The target was a peptidase M10 metallopeptidase domain-containing protein from unclassified Synechococcales.

Target sequence: MLNLLYLDEYNLNPDYLETVLRHELGHVLGLGVIWDKRGNDLVDEDQALYRAETYAGQSYGELLGTGLPTAIPLDRDSLTHWDETLFDAELMTPNAEGIGDALPLSAMTISSLRDLGWRVNYGAAEAFSLGSDRP

Starting minibinder sequence: SPEKVLTQWYNYIGAGKEEDDSKRPEFNFEDMEENYDMFLKRHPGLSDEIKKLFEEFIKKLKKEYEEEEEEEQ

In silico complex, binder last:
Amino acid sequence: MLNLLYLDEYNLNPDYLETVLRHELGHVLGLGVIWDKRGNDLVDEDQALYRAETYAGQSYGELLGTGLPTAIPLDRDSLTHWDETLFDAELMTPNAEGIGDALPLSAMTISSLRDLGWRVNYGAAEAFSLGSDRP
Amino acid sequence: SPEKVLTQWYNYIGAGKEEDDSKRPEFNFEDMEENYDMFLKRHPGLSDEIKKLFEEFIKKLKKEYEEEEEEEQ
């Protein structure tokens, strides 16, 4: 009888499994985990920011409505996720395993894949808006 | 379903719809192998069926990128 705790959780909640797999595959493809490897230099570790002069920074500037490349706040604990408070429901935040059924993958995250060297399809980006100051 | 997840990610990065991106950095597939191994360590109870699906997806992406690289040279 092995580590059945993991199997039980996944088998009891298929939506949770799908959310976990969706988030984790982003890391397999390099999101977060290779932002600072092999000369990518996408992260300012001291400020916990993804650098503005990147495809993702340009997408963040568009999300903000300014059209200016803008540094993106990261989770300060790991630097491998977007900031949870600012980006809340976005798939690549630290608590993407939460109860949220609609975890959008934003154009900002697609642009980060582009920064890493992937060929991307912005047409597949999911609708995402910043903040909850306008409930 | 795991197949839905793979289809979604393929649509983001494997559909080949990106235009005007001749200057993007080249992705290092050795990093993806390491990332996959770390993913397996985080989820030791993952079924063999899901592992097989993910491994086939990874092989497909690598093959498609290698074929495109040949065309650009």

All structures and binding changes described here came from computational prediction, not from laboratory measurement.

The first mutant, D20S with S22N, probably made no difference to predicted binding. Both substitutions lay in the loop after the binder's first helix. D20 had only grazed target R114, whereas S20 hydrogen-bonded to its backbone and rested against target G117. However, binder R24 lost its own hold on G117, so the gain may have been offset. Position 22 made no lasting contact with either side chain. The starting design remained the incumbent.

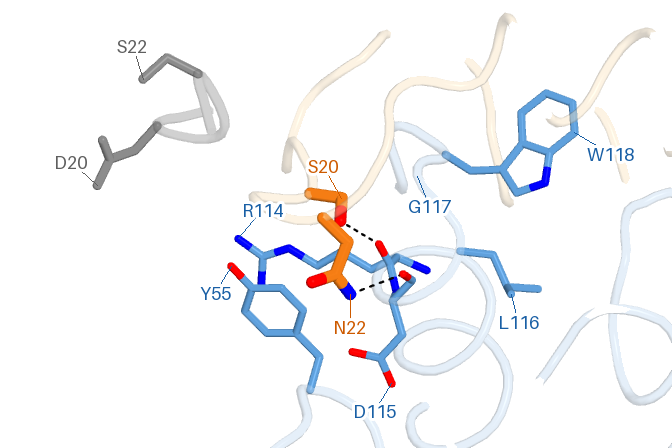
D20S and S22N near target R114, D115 and G117, with the old binder overlaid on the new pose, old side chains gray, new ones orange and target residues blue. In every panel, a dashed line is a polar contact in that particular model; the description keeps to bonds found in a majority of the models.

The N28D, H43Y, E68Y mutant kept its predicted affinity and was not adopted. Loop residue D28 added a salt bridge to target R38. In the next loop, Y43 preserved the histidine's hydrogen bond to target E24 and also reached target V20. On helix 3, Y68 still lay against target R119 but had no charge to pair with it. New salt bridges, including one from binder D31 to target K37, thus brought no net benefit.

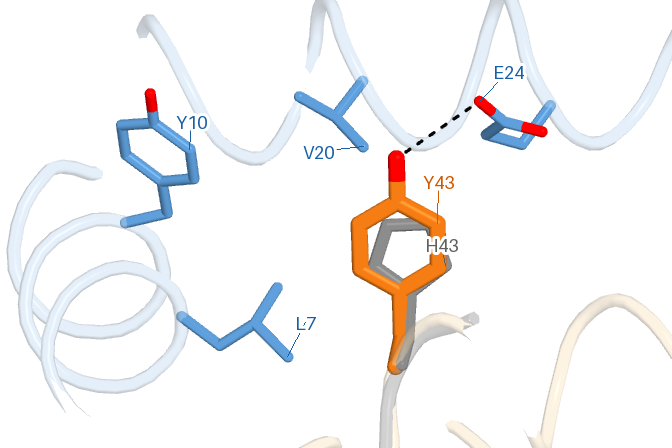
H43Y among target L7, Y10, V20 and E24.

With E18K and D20S, the binder was expected to bind about as well as before. Reversing the charge at loop position 18 removed a salt bridge to target R114 and contact with target V120, and this time S20 found no stable partner. That these losses were tolerated suggested that this part of the loop contributed little. The incumbent stayed.

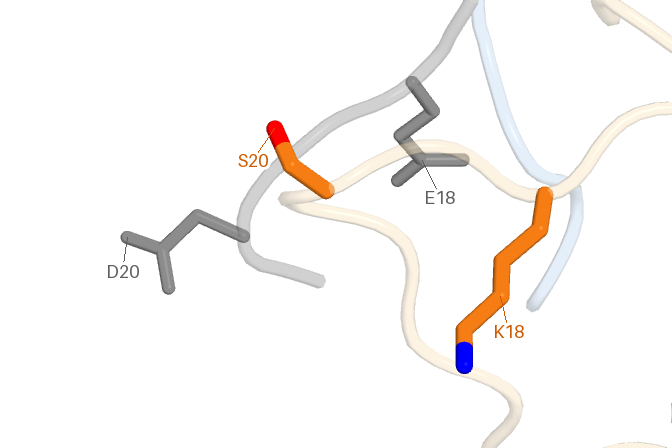
E18K and D20S, with the old binder overlaid on the new pose and no target residue near enough to draw.

As far as predicted binding went, P25L, M32L and L46M together were neutral. Loop residue L25 reached target W118 as well as G117. On helix 2, L32 kept target W118 but exchanged V28 for L29, and loop residue M46 settled against target Y10 and L21. Meanwhile, binder R24 and F27 loosened their hold on target G117. The nonpolar contacts seemed rearranged more than improved, and the mutant was set aside.

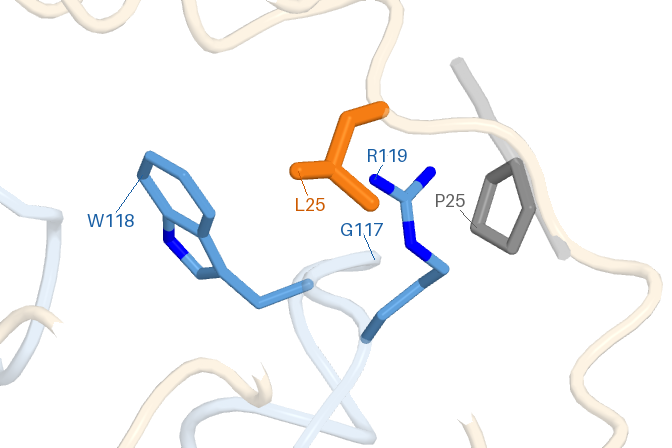
P25L beside target G117, W118 and R119, with the old binder overlaid on the new pose.

Y12F, I13P and R24L were predicted to impair binding severely. On helix 1, Y12 had hydrogen-bonded to target R22 and E126, lain against L105 and A124, and paired its backbone with that of target N121. F12 held none of these. P13 lost the isoleucine's contacts with target L29, L113 and W118, and loop residue L24 lost the hydrogen bond to target G117. Phenylalanine lacks tyrosine's hydroxyl, and proline may have distorted the helix, but the blame could not be apportioned. All three were discarded.

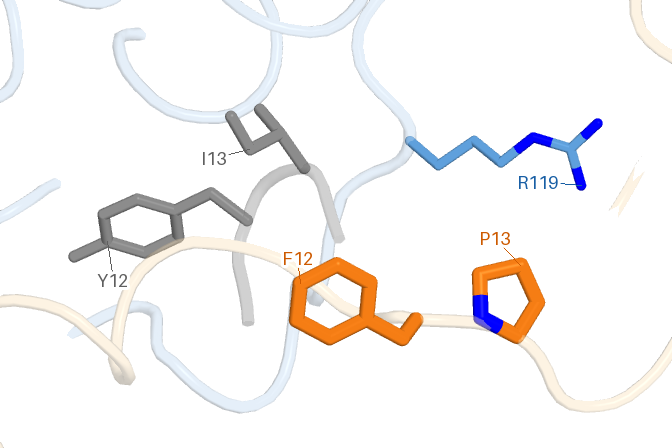
Y12F and I13P near target R119, with the old binder overlaid on the new pose.

The E18K, D21N, E69A mutant retained the incumbent's modelled affinity without replacing it. K18 again gave up target R114 and V120, loop residue N21 merely brushed target R119, and position 69 on helix 3 had no lasting contact before or after. The salt bridge from binder position 18 again looked dispensable.

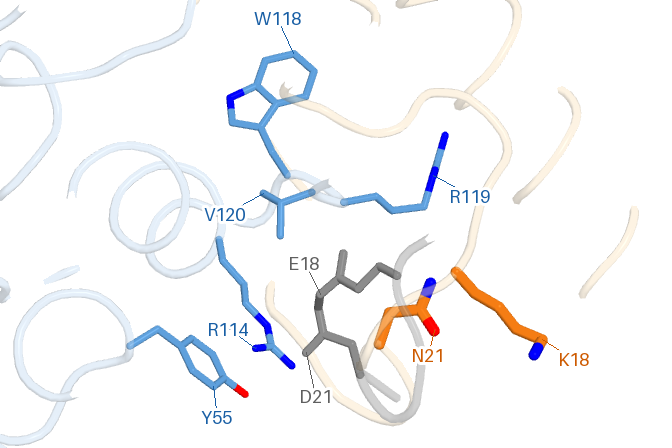
D21N and E18K near target Y55, R114, R119 and V120.

For P25H, N28W and M32Y, the prediction was much the same binding, so the incumbent stood. In the loop, H25 lost contact with target G117, and W28 with target R38. On helix 2, Y32 left target V28 but met L29 and I34 while keeping W118. Larger rings did not automatically make more interface: only the one on the helix found steady partners.

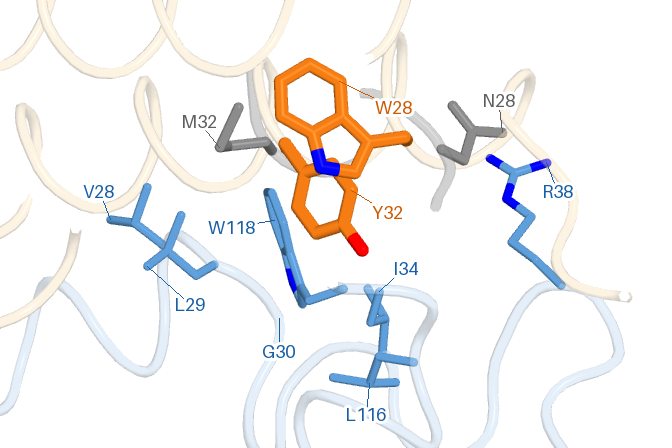
M32Y and N28W near target L29, I34, R38 and W118.

In terms of computed binding, D21T, F27Y and Y65I were neutral and were not retained. Loop residue F27 had spread across target L29, I34, L116, G117 and W118. Y27 kept only W118, perhaps because its hydroxyl suited that nonpolar patch poorly. On helix 3, I65 also kept target W118 but lost the tyrosine's hydrogen bond to the backbone of target R119. Binder T21 made no steady contact. The contacts did not explain why these losses cost so little.

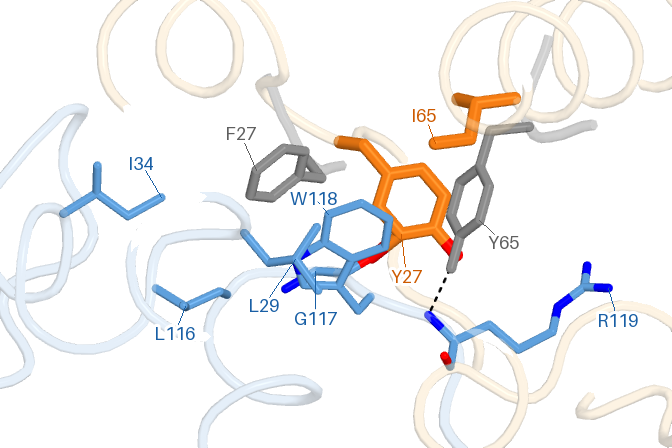
F27Y and Y65I near target L29, I34, W118 and R119.

Q8Y with L46D probably weakened binding greatly, according to the prediction, and was rejected. On helix 1, Q8 had hydrogen-bonded to target R22. Y8 lost that bond while reaching target L91 and L105, and neighbouring binder Y12 lost its bonds to target R22 and E126. The bulky ring may have disrupted this polar network. D46, however, also put a charge where a loop leucine had skimmed target L21, so either substitution could have been responsible.

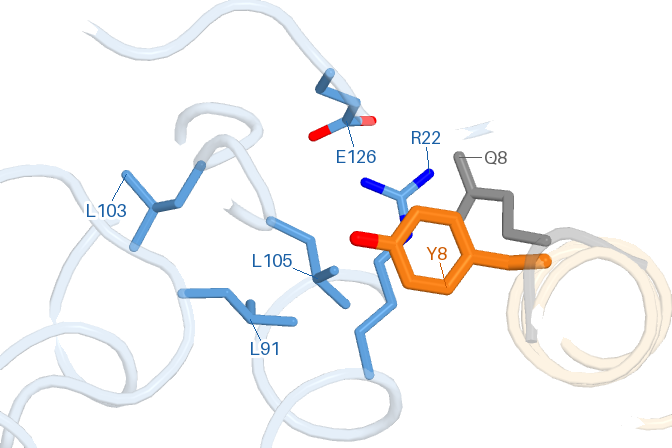
Q8Y among target R22, L91, L105 and E126.

The K4R, D20S, I58L mutant gained predicted affinity and became the incumbent. On helix 1, R4 maintained the salt bridge to target E18, which also acquired a hydrogen bond from the backbone of binder S1. On helix 3, L58 sat against target V28, which the differently branched isoleucine had scarcely reached. S20 only grazed target R119, although binder D21 now met target Y55. D20S had already appeared in neutral mutants, hinting that the helical substitutions mattered, but neither was tested alone.

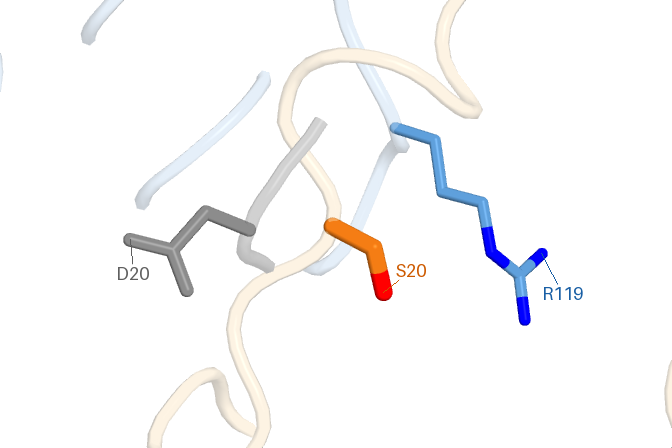
D20S near target R119, with the old binder overlaid on the new pose.

With G45V, L61Y and E68D, the new incumbent was expected to bind worse, so they were dropped. On helix 3, Y61 still touched target W118 and D68 still paired with target R119. V45 lost the glycine's faint contacts with target L5 and Y6, and binder P2, D21 and F27 each shed some contact. Valine may have strained a loop that favored flexible glycine, but the contacts offered no clear cause.

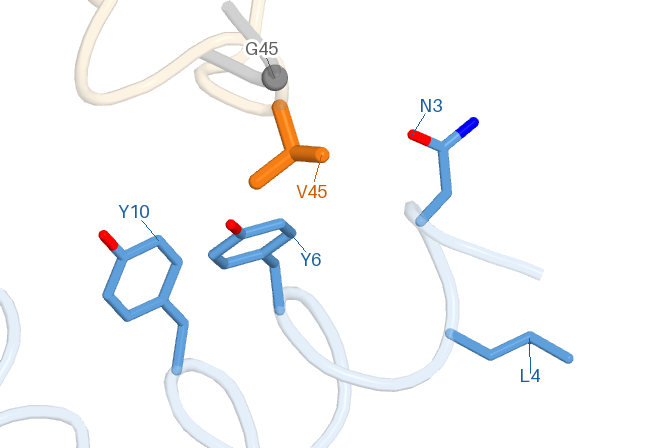
G45V near target N3, L4, Y6 and Y10.

For predicted binding, W9F with N28D was beneficial, and both were carried forward. On helix 1, F9 gave up tryptophan's hydrogen bond to the backbone of target R22 and its contact with target L31. It nevertheless lay against R22 and kept target L25, G26, L29 and L105. Loop residue D28 hardly reached target R38. The smaller ring may have fitted this largely nonpolar site more comfortably, although the contacts did not establish that, and W9F was never isolated.

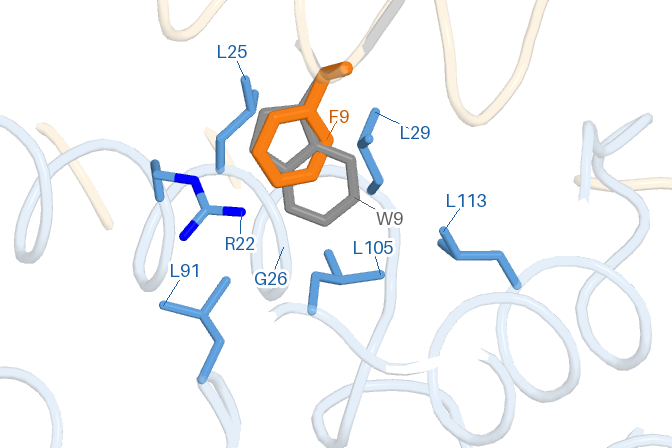
W9F among target R22, L25, G26, L29 and L105.

E18L, E19M and R24I left the modelled binder no more or less sticky toward the target. In the incumbent's loop, E18 and E19 had both bonded to target R114, and R24 to the backbone of target N40 and D115. These polar links disappeared, leaving L18 against target V120, I24 against target Y55 and D115, and M19 without a steady partner. A new hydrogen bond from binder D21 to target Y55 may have partly compensated. The incumbent was kept.

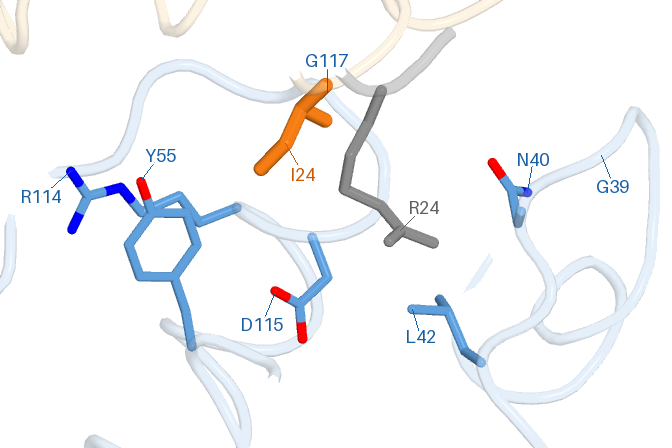
R24I near target N40, L42, Y55 and D115.

E18K with K23E probably had no effect on predicted binding and was not adopted. K18 abandoned target R114, V120 and Y122 for a place beside target R119, where like charges may have offset the contact. Binder E19 and S20 also lost contacts, while position 23 remained unengaged. Once more, the loop appeared forgiving.

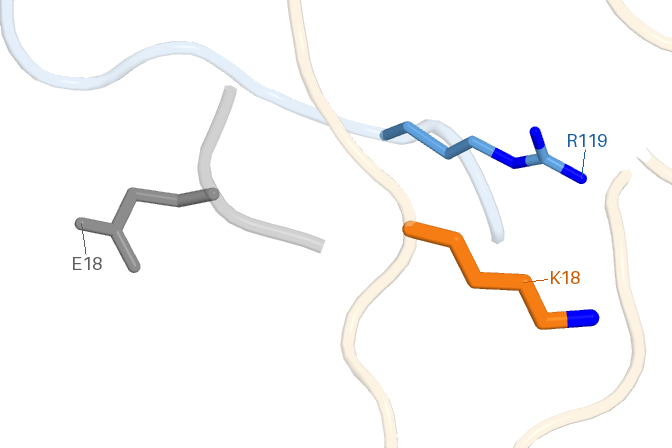
E18K beside target R119, with the old binder overlaid on the new pose.

The E18K, L58E, E68L mutant gained computed affinity and became the incumbent. On helix 3, L68 replaced a salt bridge to target R119 with nonpolar contact, and E58 let go of target V28. K18 lay against target R119 and N121. Elsewhere, binder E26 took up a salt bridge to R119, binder F27 formed a backbone hydrogen bond with target G117, and binder M32 reached target L29. Earlier mutants containing E18K had been neutral, so the gain plausibly came from this wider reorganization.

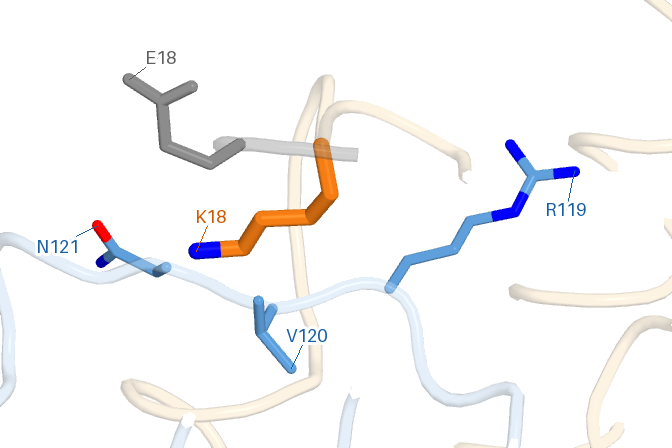
E18K near target R119, V120 and N121, with the old binder overlaid on the new pose.

For D31L, F57V and L68A, the prediction was far worse binding, and the mutant was rejected. No reliable bound arrangement emerged, so only the old contacts could be interpreted. On helix 2, D31 had touched target I34 and paired with K37. On helix 3, F57 had rested on target L25, and L68 on target R119. Removing a charge while shrinking two nonpolar side chains may have undermined the interface or the binder's own fold.

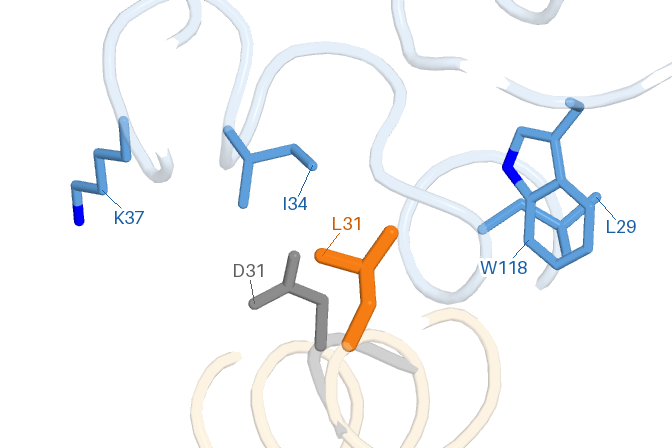
D31L near target L29, I34, K37 and W118.

As far as modelled binding went, Q8Y with G45I was strongly detrimental and was discarded. Y8 hydrogen-bonded to target E126 and the backbone of L105, yet both it and binder Y12 lacked the incumbent's hydrogen bonds to target R22. Loop residue I45 only skimmed target L4 and L7. Both Q8Y mutants had lost the R22 bonds and fared badly, suggesting that added contacts could not replace them. Both replacements of binder G45 had also accompanied losses, however, so the blame remained uncertain.

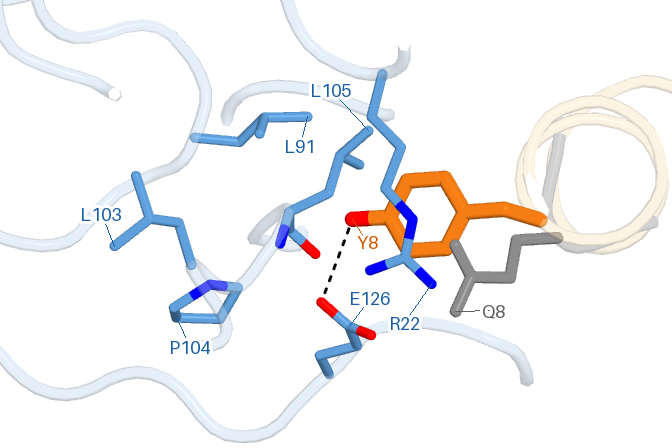
Q8Y among target R22, L91, L105 and E126.

I13V with D21N made the binder neither more nor less sticky in the prediction, and the incumbent stayed. On helix 1, V13 preserved the contacts with target L29 and W118, unlike the earlier proline, so a smaller branched side chain seemed sufficient. Loop residue N21 lost the hydrogen bond to target Y55, while binder K17, E19 and R24 picked up contacts that may have balanced it.

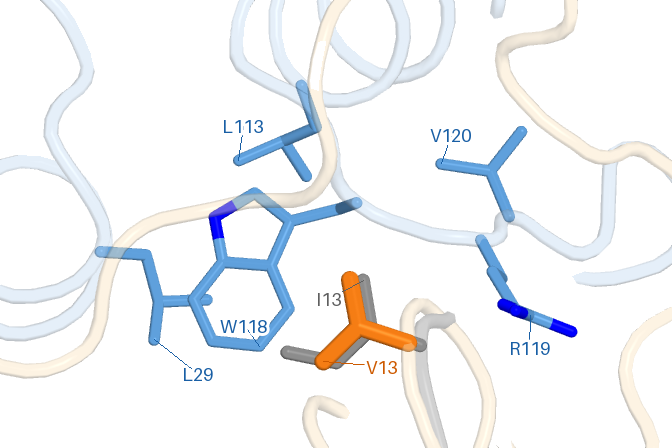
I13V near target L29, L113 and W118.

The best design overall was therefore the incumbent established by E18K, L58E and E68L. Relative to the start, it carried K4R, W9F, E18K, D20S, N28D, I58E and E68L, and it was predicted to bind far better, with a confidently modelled interface.

Final sequence: SPERVLTQFYNYIGAGKKESDSKRPEFDFEDMEENYDMFLKRHPGLSDEIKKLFEEFEKKLKKEYEELEEEEQ

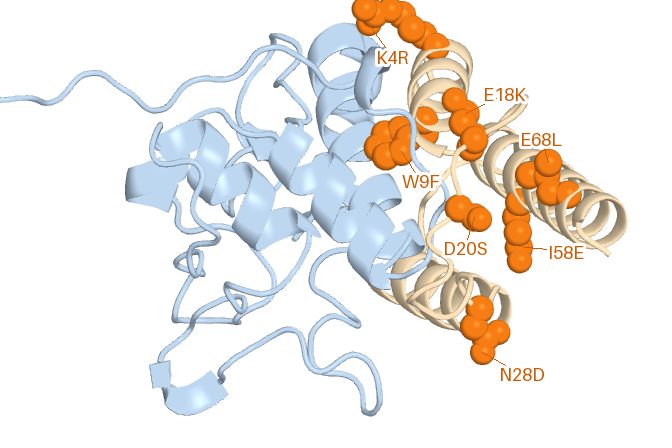
The whole final complex, with the target pale blue, the binder pale orange and side chains that differ from the start as orange spheres.

Taken together, the predictions favored a binder that covered the target's nonpolar L21, L25, V28, L29 and W118. Binder helix 1 supplied V5, an aromatic F9 and isoleucine or valine at position 13. The loop added F27, helix 2 added F29, M32 and F39, and helix 3 added I50, F54, F57, L61 and Y65. Around that surface, the favored design had hydrogen bonds from binder Q8 and Y12 to target R22, positive side chains at binder 4 and 42 for target E18 and E24, and an acid at binder 31 for target K37. Target R119 was flanked by the binder's acidic E26 and E72 and nonpolar L68.

Binder loop positions 18 to 25 tolerated varied chemistry. The substitutions to avoid, each seen only in combination, were tyrosine at 8, loss of the hydroxyl at 12, proline at 13, branched residues at 45, an acid at 46, and removal of the charge at 31 together with smaller side chains at 57 and 68. Above all, the predictions favored keeping the nonpolar surface covered and the hydrogen bonds to target R22 intact.